Engineer: The target is a bacterial uracil phosphoribosyltransferase.

Target sequence: MKVHYIGENNSVLNSFIAEIRDKNIQKDSLRFRRNIERIGEILSYELSKELSYSSVYVETPLGKKKMQLSYNDLVLCSILRAGLPLHQGLLNYFDKAENAFISAYRSHTKNKEKFDIVVEYFASPEIENKTLLLADPMLATGKSLVAVYEAIKKKSTPKEIHIIAVIGSKEGVDFIAGNFPENTHLWIAAIDSELNNKGYIIPGLGDAGDLAFGNKL

Starting minibinder: GGEDFRKLLRHLVAQLPMKEAMVILLQALRILFQHAQGNGKLAYLEMAEAAVEVFEEVQEKFPDEKDTPDYKANEGEFLALKRQVEEYKAAQ

Co-folded model of the target and the binder:
């Protein structure tokens, strides 16, 4: 797996990451969603550099220009609910991508130290031999991403896989590296060193779904 | 299809307060309608219509909140988006 750590170098991305982490600024859920969307746009731009391009002629009112354009068949798959703002950012740039939306939640087994991920899968285009963009803002343990990939793999073999995350843990990155094809790309804004015993990224930001949309009843 | 997406949306919002349910549904509606316009595929228009339906179900679930600022603001945006979806559908 190739890891593209986009936040490794200083840029305006630092400001968006700082705001989603800051315990006071993050309380503004509209701004939190906007910042995740902006991060999605930045990650999209960087990801686009790894796509395939071919020559076309573009006609202007004043002449023709030979340009390189991408015609990749993209399927943007986002894990709900936390994935919605990130999905919007990706779609702003990949506005012809097809969409899949997935709900995944933890289901505790008889052993409370273990849990299964239950995946619900809605309106998905054909993924076979297409470029899968798999988005989840928080790469904590990596279990949700692997469960979603296993569900997809039962029906389809994507040509290429790109994983898009905002904040991950070192453990989560290593886990998905061991459970995805070797030619998989990870695009990530920040990597933190620790998970706590509840599976939260430390220092992380908290719960991205709750920060974006509010606490569950 | 549209029916499966409707079930997903109902599940996602079932345990949420009115404001949070409306915000999720509005964002889903914006994404799906933008995508339907960009690709012209009927499936995304059907999914956008599912989001409209579930939003209306949330309105029915929380009748006592109709006078709150959050309800009014979200309803205003919803009605604008719903009109755009209907106009787009009629032009196809």
């Amino acid at each position: 797996m190739k890891v593209h750590y986009i936040g490794e170098n200083n840029s305006v991305l630092n400001s968006f990451i700082a705001e989603i982490r800051d315990k006071n600024i993050q309380k503004d859920s509209l701004r939190f969603r906007r910042n995740i969307e902006r991060i999605g746009e930045i990650l999209s731009y960087e990801l686009s550099k790894e796509l395939s391009y071919s020559s076309v002629y573009v006609e202007t009112p004043l002449g023709k220009k030979k340009m390189q354009l991408s015609y990749n068949d993209l399927v943007l798959c986002s894990i709900l609910r936390a994935g919605l703002p990130l999905h919007q950012g990706l779609l702003n740039y990949f506005d012809k991508a097809e969409n899949a939306f997935i709900s995944a939640y933890r289901s505790h087994t008889k052993n409370k130290e273990k849990f299964d991920i239950v995946v619900e899968y809605f309106a998905s285009p054909e993924i076979e031999n297409k470029t899968l963009l798999l988005a989840d803002p928080m790469l904590a343990t990596g279990k949700s991403l692997v469960a979603v990939y296993e569900a997809i793999k039962k029906k389809s073999t994507p040509k290429e896989i790109h994983i898009i995350a905002v904040i991950g843990s070192k453990e989560g990155v290593d886990f998905i590296a061991g459970n995805f094809p070797e030619n998989t790309h990870l695009w990530i804004a920040a990597i933190d060193s620790e998970l706590n015993n509840k599976g939260y990224i430390i220092p992380g930001l908290g719960d991205a779904g709750d920060l974006a949309f509010g606490n569950k009843l | 299809g549209g029916e499966d997406f409707r079930k997903l949306l109902r599940h996602l919002v079932a345990q949420l307060p009115m404001k949070e349910a409306m915000v999720i549904l509005l964002q889903a509606l914006r994404i799906l309608f933008q995508h339907a316009q960009g690709n012209g595929k009927l499936a995304y228009l059907e999914m956008a219509e599912a989001a409209v339906e579930v939003f209306e179900e949330v309105q029915e679930k929380f009748p006592d909140e109709k006078d709150t600022p959050d309800y009014k603001a979200n309803e205003g945006e919803f009605l604008a988006l719903k009109r755009q979806v209907e106009e787009y559908k009629a032009a196809q």

All structures and outcomes here are computed predictions, untested by experiment.

What does N39R do in the binder?

Analyst: N39, on helix 2, only grazes target A97. The substitution is computed to be neutral. Arginine forms a salt bridge with target E98 and a hydrogen bond to the K96 backbone, but may pay for them in lost hydration and flexibility. The start remains the running best.

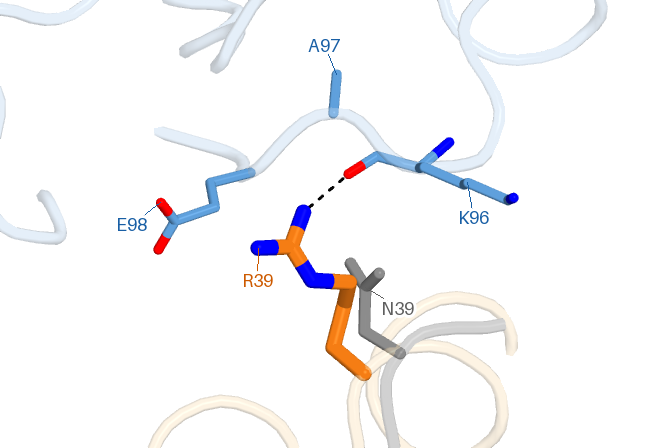
N39R beside target K96, A97 and E98, with the old side chain gray, the new one orange and target residues blue. Only one of the repeated predictions is pictured each time, with dashes for its possible hydrogen bonds; the text follows the consensus of the predictions, so the two can differ.

Engineer: What about G1F+D4Y?

Analyst: Binder G1 has no lasting contact, and D4 brushes target F122. The calculation disfavors the pair, so it is dropped. F1 reaches target A123 and S124, while Y4 finds no stable partner. These contacts don't explain the decline.

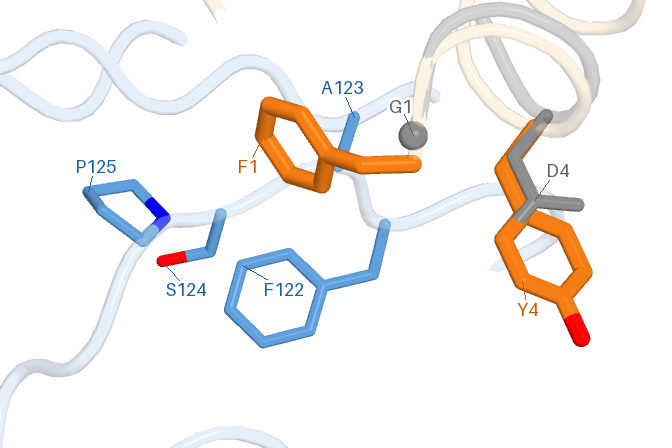
G1F+D4Y near target F122, A123 and S124.

Engineer: And Q15I+I24S?

Analyst: Binder Q15 shares a backbone hydrogen bond with target L217, and I24 rests against target R81 and F213. The variant is expected to reduce affinity and is set aside. Its placement is too uncertain to read contacts from. Small, polar serine may leave a gap at F213, but either substitution could be responsible.

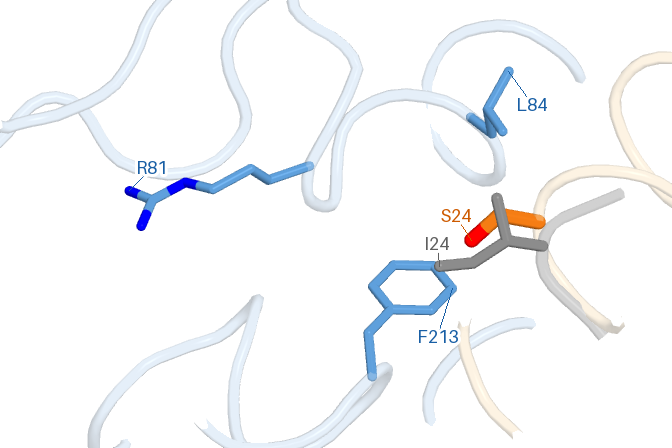
I24S with target R81, L84 and F213.

Engineer: How does L16E fare?

Analyst: L16, in the binder loop after helix 1, lies against target K216. Predicted affinity is about unchanged, so leucine stays. Glutamate trades that contact for a salt bridge with target R81, perhaps an even exchange.

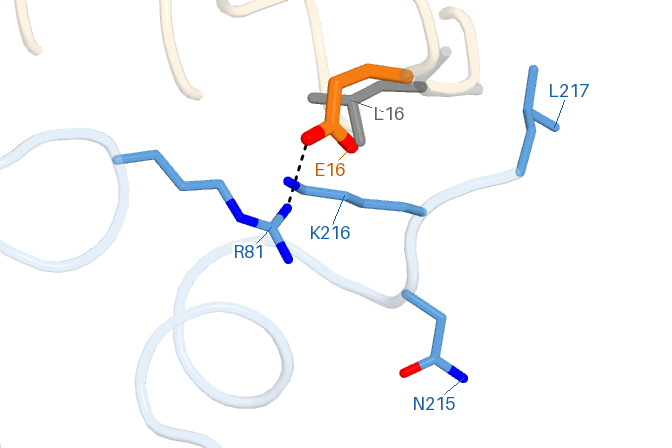
L16E among target R81, K216 and L217.

Engineer: What happens with L12V?

Analyst: L12, on helix 1, touches target L80. This substitution is computed to be favorable and gives the new running best. Valine keeps the same partner, so the contacts offer no clear reason. The shorter side chain may fit more easily against this target loop.

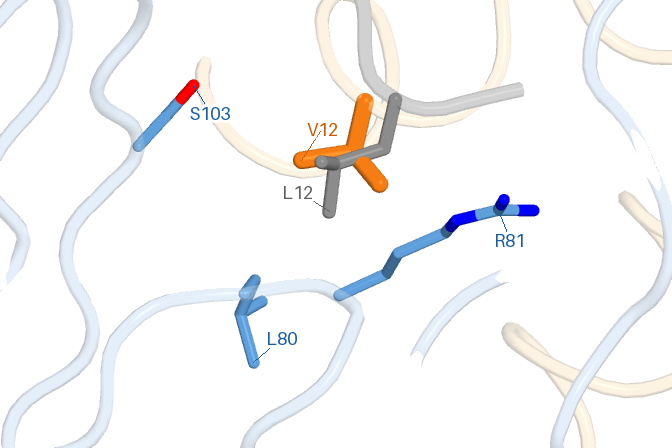
L12V beside target L80, R81 and S103.

Engineer: With V12 in place, what does L16E+H35A do?

Analyst: L16 still meets target K216. H35, on helix 2, now leans on target L91 and hydrogen-bonds to the D95 backbone. The calculation strongly favors this variant, and both substitutions carry forward.

E16 lies along target R81 and forms the salt bridge, while A35 only skims target L91 and N99. Binder Q27 gains a hydrogen bond to target Q88, and binder I31 gains contact with target L84 and F101. Removing the bulky histidine may let helix 2 settle closer. L16E alone was neutral, but that was before V12, so H35A cannot take sole credit.

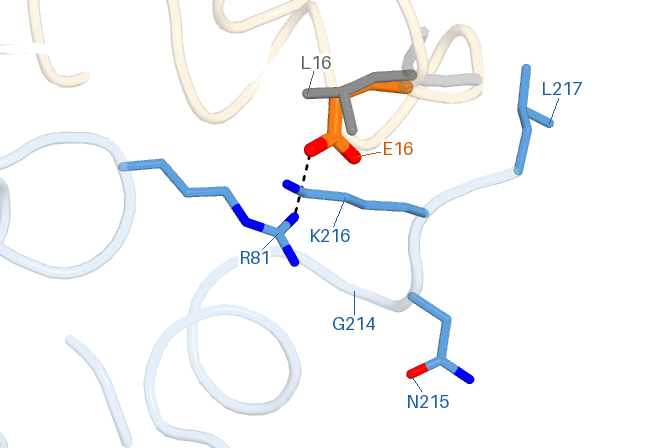
L16E with target R81 and G214 through L217.

Engineer: What comes of H11F+Q15E?

Analyst: H11, on helix 1, hydrogen-bonds to target E120 and touches Y121, while binder Q15 has its backbone bond to target L217. The calculation shows no real preference, and neither is kept. F11 spreads across target S103, Y105, E120 and Y121, but E15 disengages and binder K41 stops packing against target E98. Gains and losses may cancel.

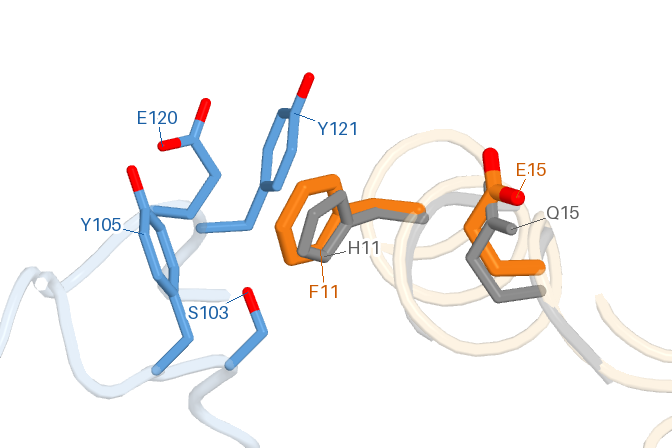
H11F+Q15E with target S103, Y105, E120 and Y121.

Engineer: And Q15L alone?

Analyst: Q15 holds target L217 through the main chain. Affinity is expected to stay level, so glutamine remains. Leucine makes the same bond, which plausibly needs no particular side chain.

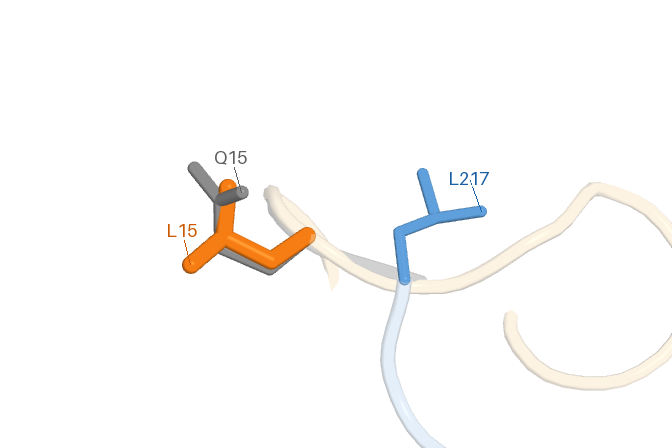
Q15L next to target L217.

Engineer: What about L32K+Q34Y?

Analyst: Both are on helix 2. L32 touches target F101, and Q34 hydrogen-bonds to target Q88 and N92 while resting on L91. The pair is computed to be highly unfavorable and is discarded. No reliable arrangement of the complex emerges. Lysine may bring a charge into a nonpolar patch, and tyrosine may be unable to replace glutamine's two bonds, but their effects can't be separated.

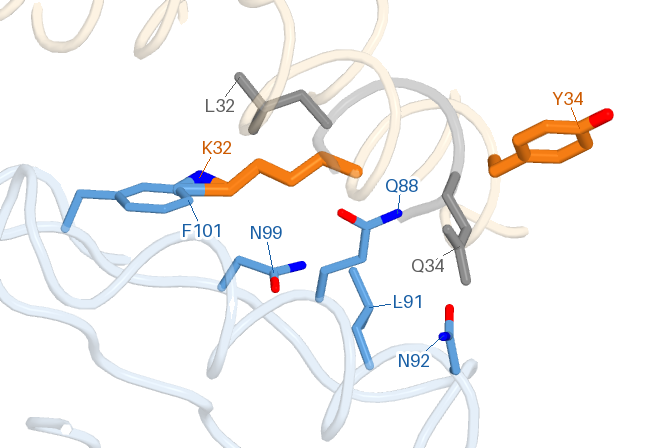
L32K+Q34Y near target Q88, L91, N92 and F101.

Engineer: How does Q27Y+I31L compare?

Analyst: Binder Q27 touches target L84 and hydrogen-bonds to Q88. Binder I31 nestles among target L84, H87, Q88, L91 and F101. The result is a computed tie, leaving the running best unchanged. Y27 contacts target R33, L84, P85, Q88 and F213 and hydrogen-bonds to E37, while L31 loses target L84. Binder D4 and A35 also pick up target A123 and L91, respectively. A broader footprint apparently need not be a better fit.

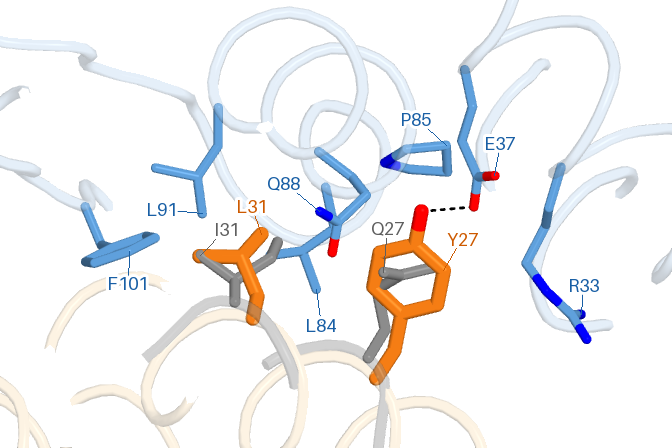
Q27Y+I31L among target R33, E37, L84, Q88 and F101.

Engineer: What does P17T do?

Analyst: P17, in the binder loop, sits against target L217. The calculation is indifferent, and proline stays. Threonine keeps that contact, suggesting the rigid ring is not essential.

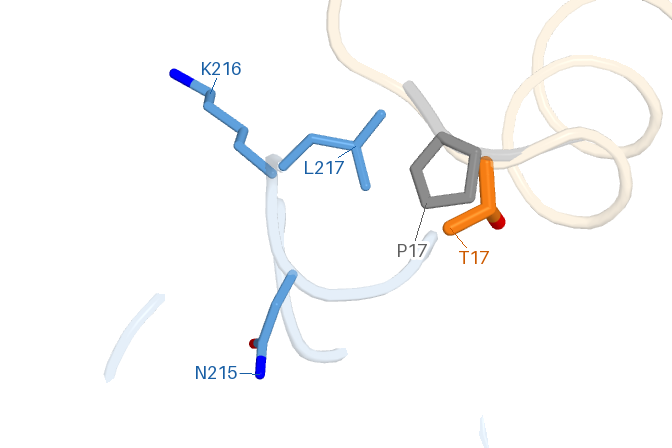
P17T beside target N215, K216 and L217.

Engineer: And H11F+Q27M?

Analyst: H11 bonds to target E120 and touches Y121; Q27 bonds to target Q88 and touches L84. Little change in affinity is expected, so neither is adopted. F11 again covers target S103, Y105, E120 and Y121, and M27 meets target L84, P85 and F213. The added nonpolar contact may just repay the lost hydrogen bonds.

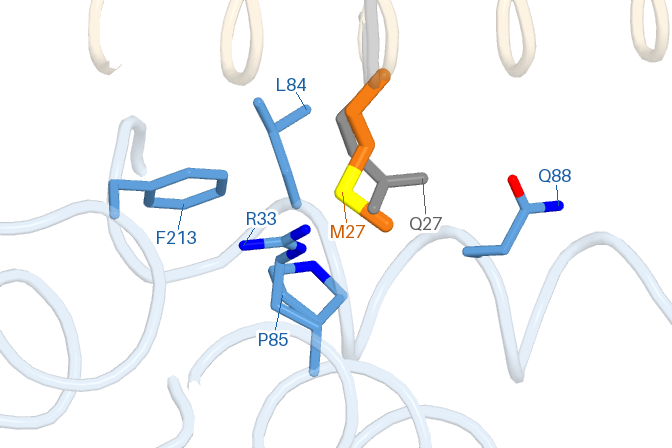
Q27M with target L84, P85, Q88 and F213.

Engineer: What about L8M+N39A?

Analyst: L8, on helix 1, fits against target L80, F101, I102 and Y121. N39 now touches target K96 and bonds to the A97 backbone. This variant is computed to be about even and is not kept. M8 retains leucine's partners and adds target F122. A39 makes only glancing contact, and target E98 loses its packing with binder K41 and its hydrogen bond with binder Y44. The changes may offset each other, or each may matter little.

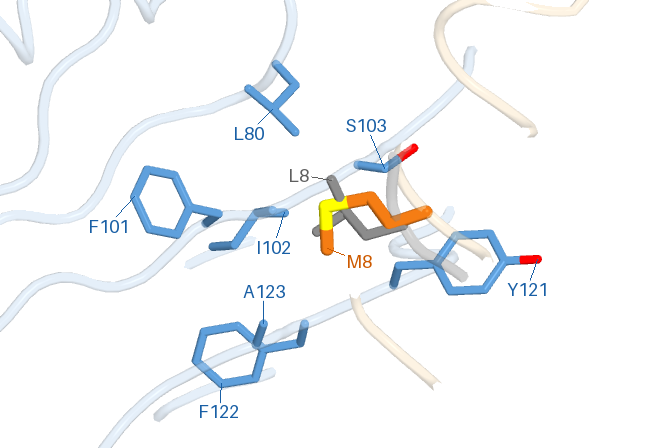
L8M among target L80, F101, I102, Y121 and F122.

Engineer: What does Q27M do by itself?

Analyst: It replaces the glutamine that meets target L84 and Q88. The calculation favors neither version, so Q27 stays. Methionine lies against target R33, L84, P85 and F213 without the Q88 bond. Position 27 seems to accept either polar bonding or wider packing.

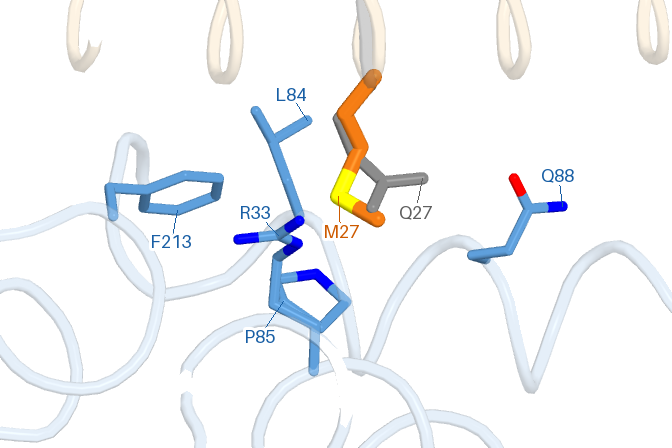
Q27M near target R33, L84, P85 and F213.

Engineer: How about E20N+L32T?

Analyst: E20, early in helix 2, rests on target F213 and G214, and L32 touches target F101. The pair is expected to enhance affinity and becomes the running best.

N20 keeps those contacts and adds hydrogen bonds to the target backbone at G214 and N215, while T32 still touches F101. Binder D4 gains target A123 and binder E16 gains target K216, though Q15 loses its bond to target L217. Asparagine's amide can donate hydrogen bonds as well as accept them, which may suit this backbone better than a carboxylate does. Neither substitution appears alone, however, so the credit remains undivided.

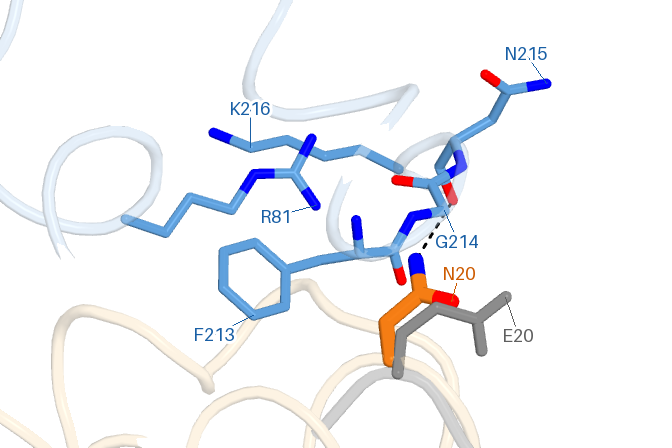
E20N beside target F213, G214 and N215.

Engineer: From there, what does L8K+R30Y do?

Analyst: L8 contacts target F101, I102 and Y121, while R30 on helix 2 just reaches target Q88. The calculation heavily disfavors this variant, and it is dropped. K8 leaves leucine's partners for target F122, which binder F5 also picks up. Binder K7 and H11 lose target Y121, and D4 loses target A123. Y30 stays as peripheral as arginine. The likeliest reading is that the hydrophobic patch rejects a charge and helix 1 shifts, though R30Y may contribute.

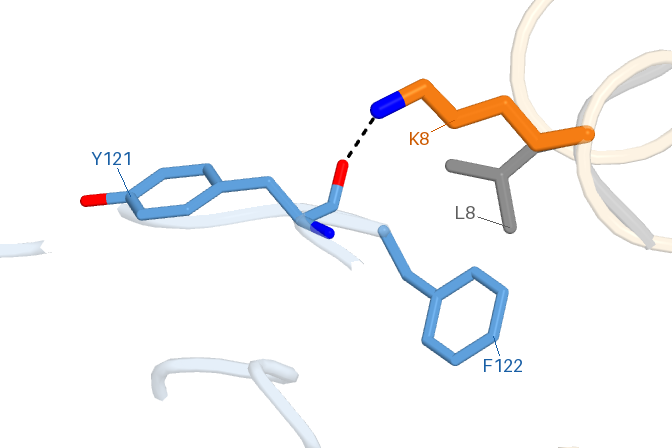
L8K near target Y121 and F122, with the old binder laid onto the new pose.

Engineer: And L42K+Y44T?

Analyst: Both are on helix 3. L42 has no consistent target partner, while Y44 lies against target E98 and N99, hydrogen-bonding to the former and to the latter's backbone. Predicted affinity hardly moves, and the running best stands. Neither new residue engages the target, although binder A35 gains target L91. The tyrosine's bonds may be worth little because water can replace them.

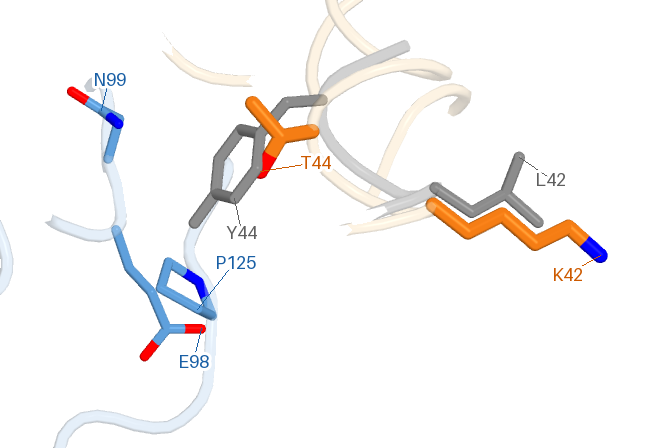
L42K+Y44T with target E98, N99 and P125.

Engineer: What happens with L8M+I31L?

Analyst: L8 meets target F101, I102 and Y121, and I31 spans target L84, H87, Q88, L91 and F101. The combination is computed to be neutral and is not carried forward. M8 adds target L80, S103 and F122, while L31 again loses target L84. Binder H11 and Q27 gain target E120 and F213, respectively, but D4 and E16 lose packing against target A123 and R81. Both positions appear to tolerate a similar hydrophobic side chain.

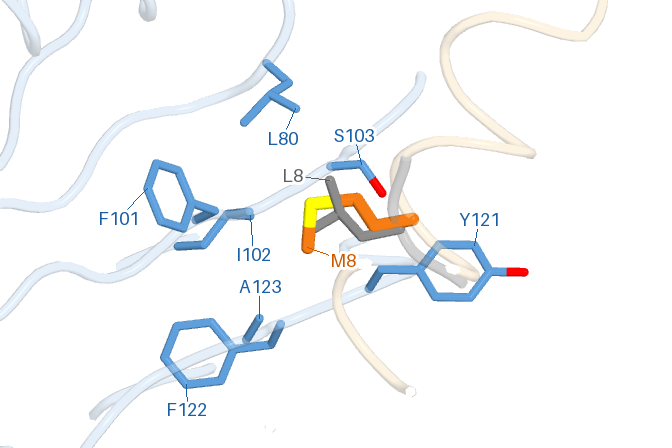
L8M with target L80, F101, S103, Y121 and F122.

Engineer: Which design is best overall?

Analyst: The one carrying L12V+L16E+E20N+L32T+H35A. The calculation favors it over the start by a wide margin, and its interface is predicted with confidence.

Final sequence: GGEDFRKLLRHVVAQEPMKNAMVILLQALRITFQAAQGNGKLAYLEMAEAAVEVFEEVQEKFPDEKDTPDYKANEGEFLALKRQVEEYKAAQ

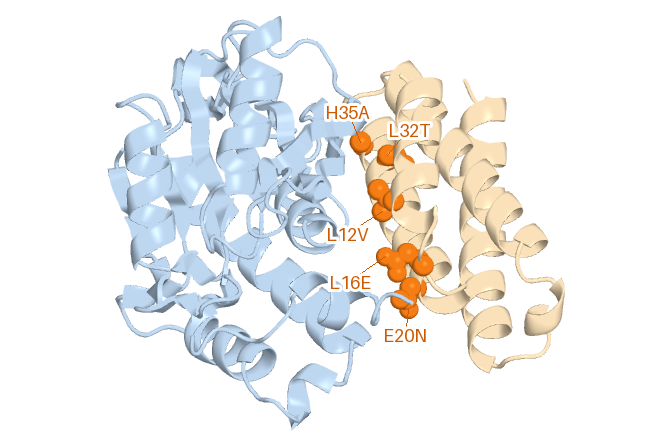
The final complex, with the target pale blue, the binder pale orange and side chains that differ from the start as orange spheres.

Engineer: What does this target want from a binder?

Analyst: The predictions favor a hydrophobic center. That means leucine or methionine at binder position 8 against target F101, I102 and Y121, and isoleucine or leucine at 31 against target H87, Q88, L91 and F101. Nearby they favor compact side chains: valine at 12 and, as parts of paired substitutions, threonine at 32 and alanine at 35.

Around that center, the favored design has matched polar groups: binder E16 with target R81, N20 with the target backbone at G214 and N215, and Q34 with target Q88 and N92. Binder positions 11, 15, 17, 27, 39 and 44 allow some variation, and extra contacts there bring no clear predicted gain.

The predictions argue against lysine at 8 or 32 beside target F101, serine in place of binder I24, and tyrosine in place of binder Q34, although each warning rests on a variant with two substitutions.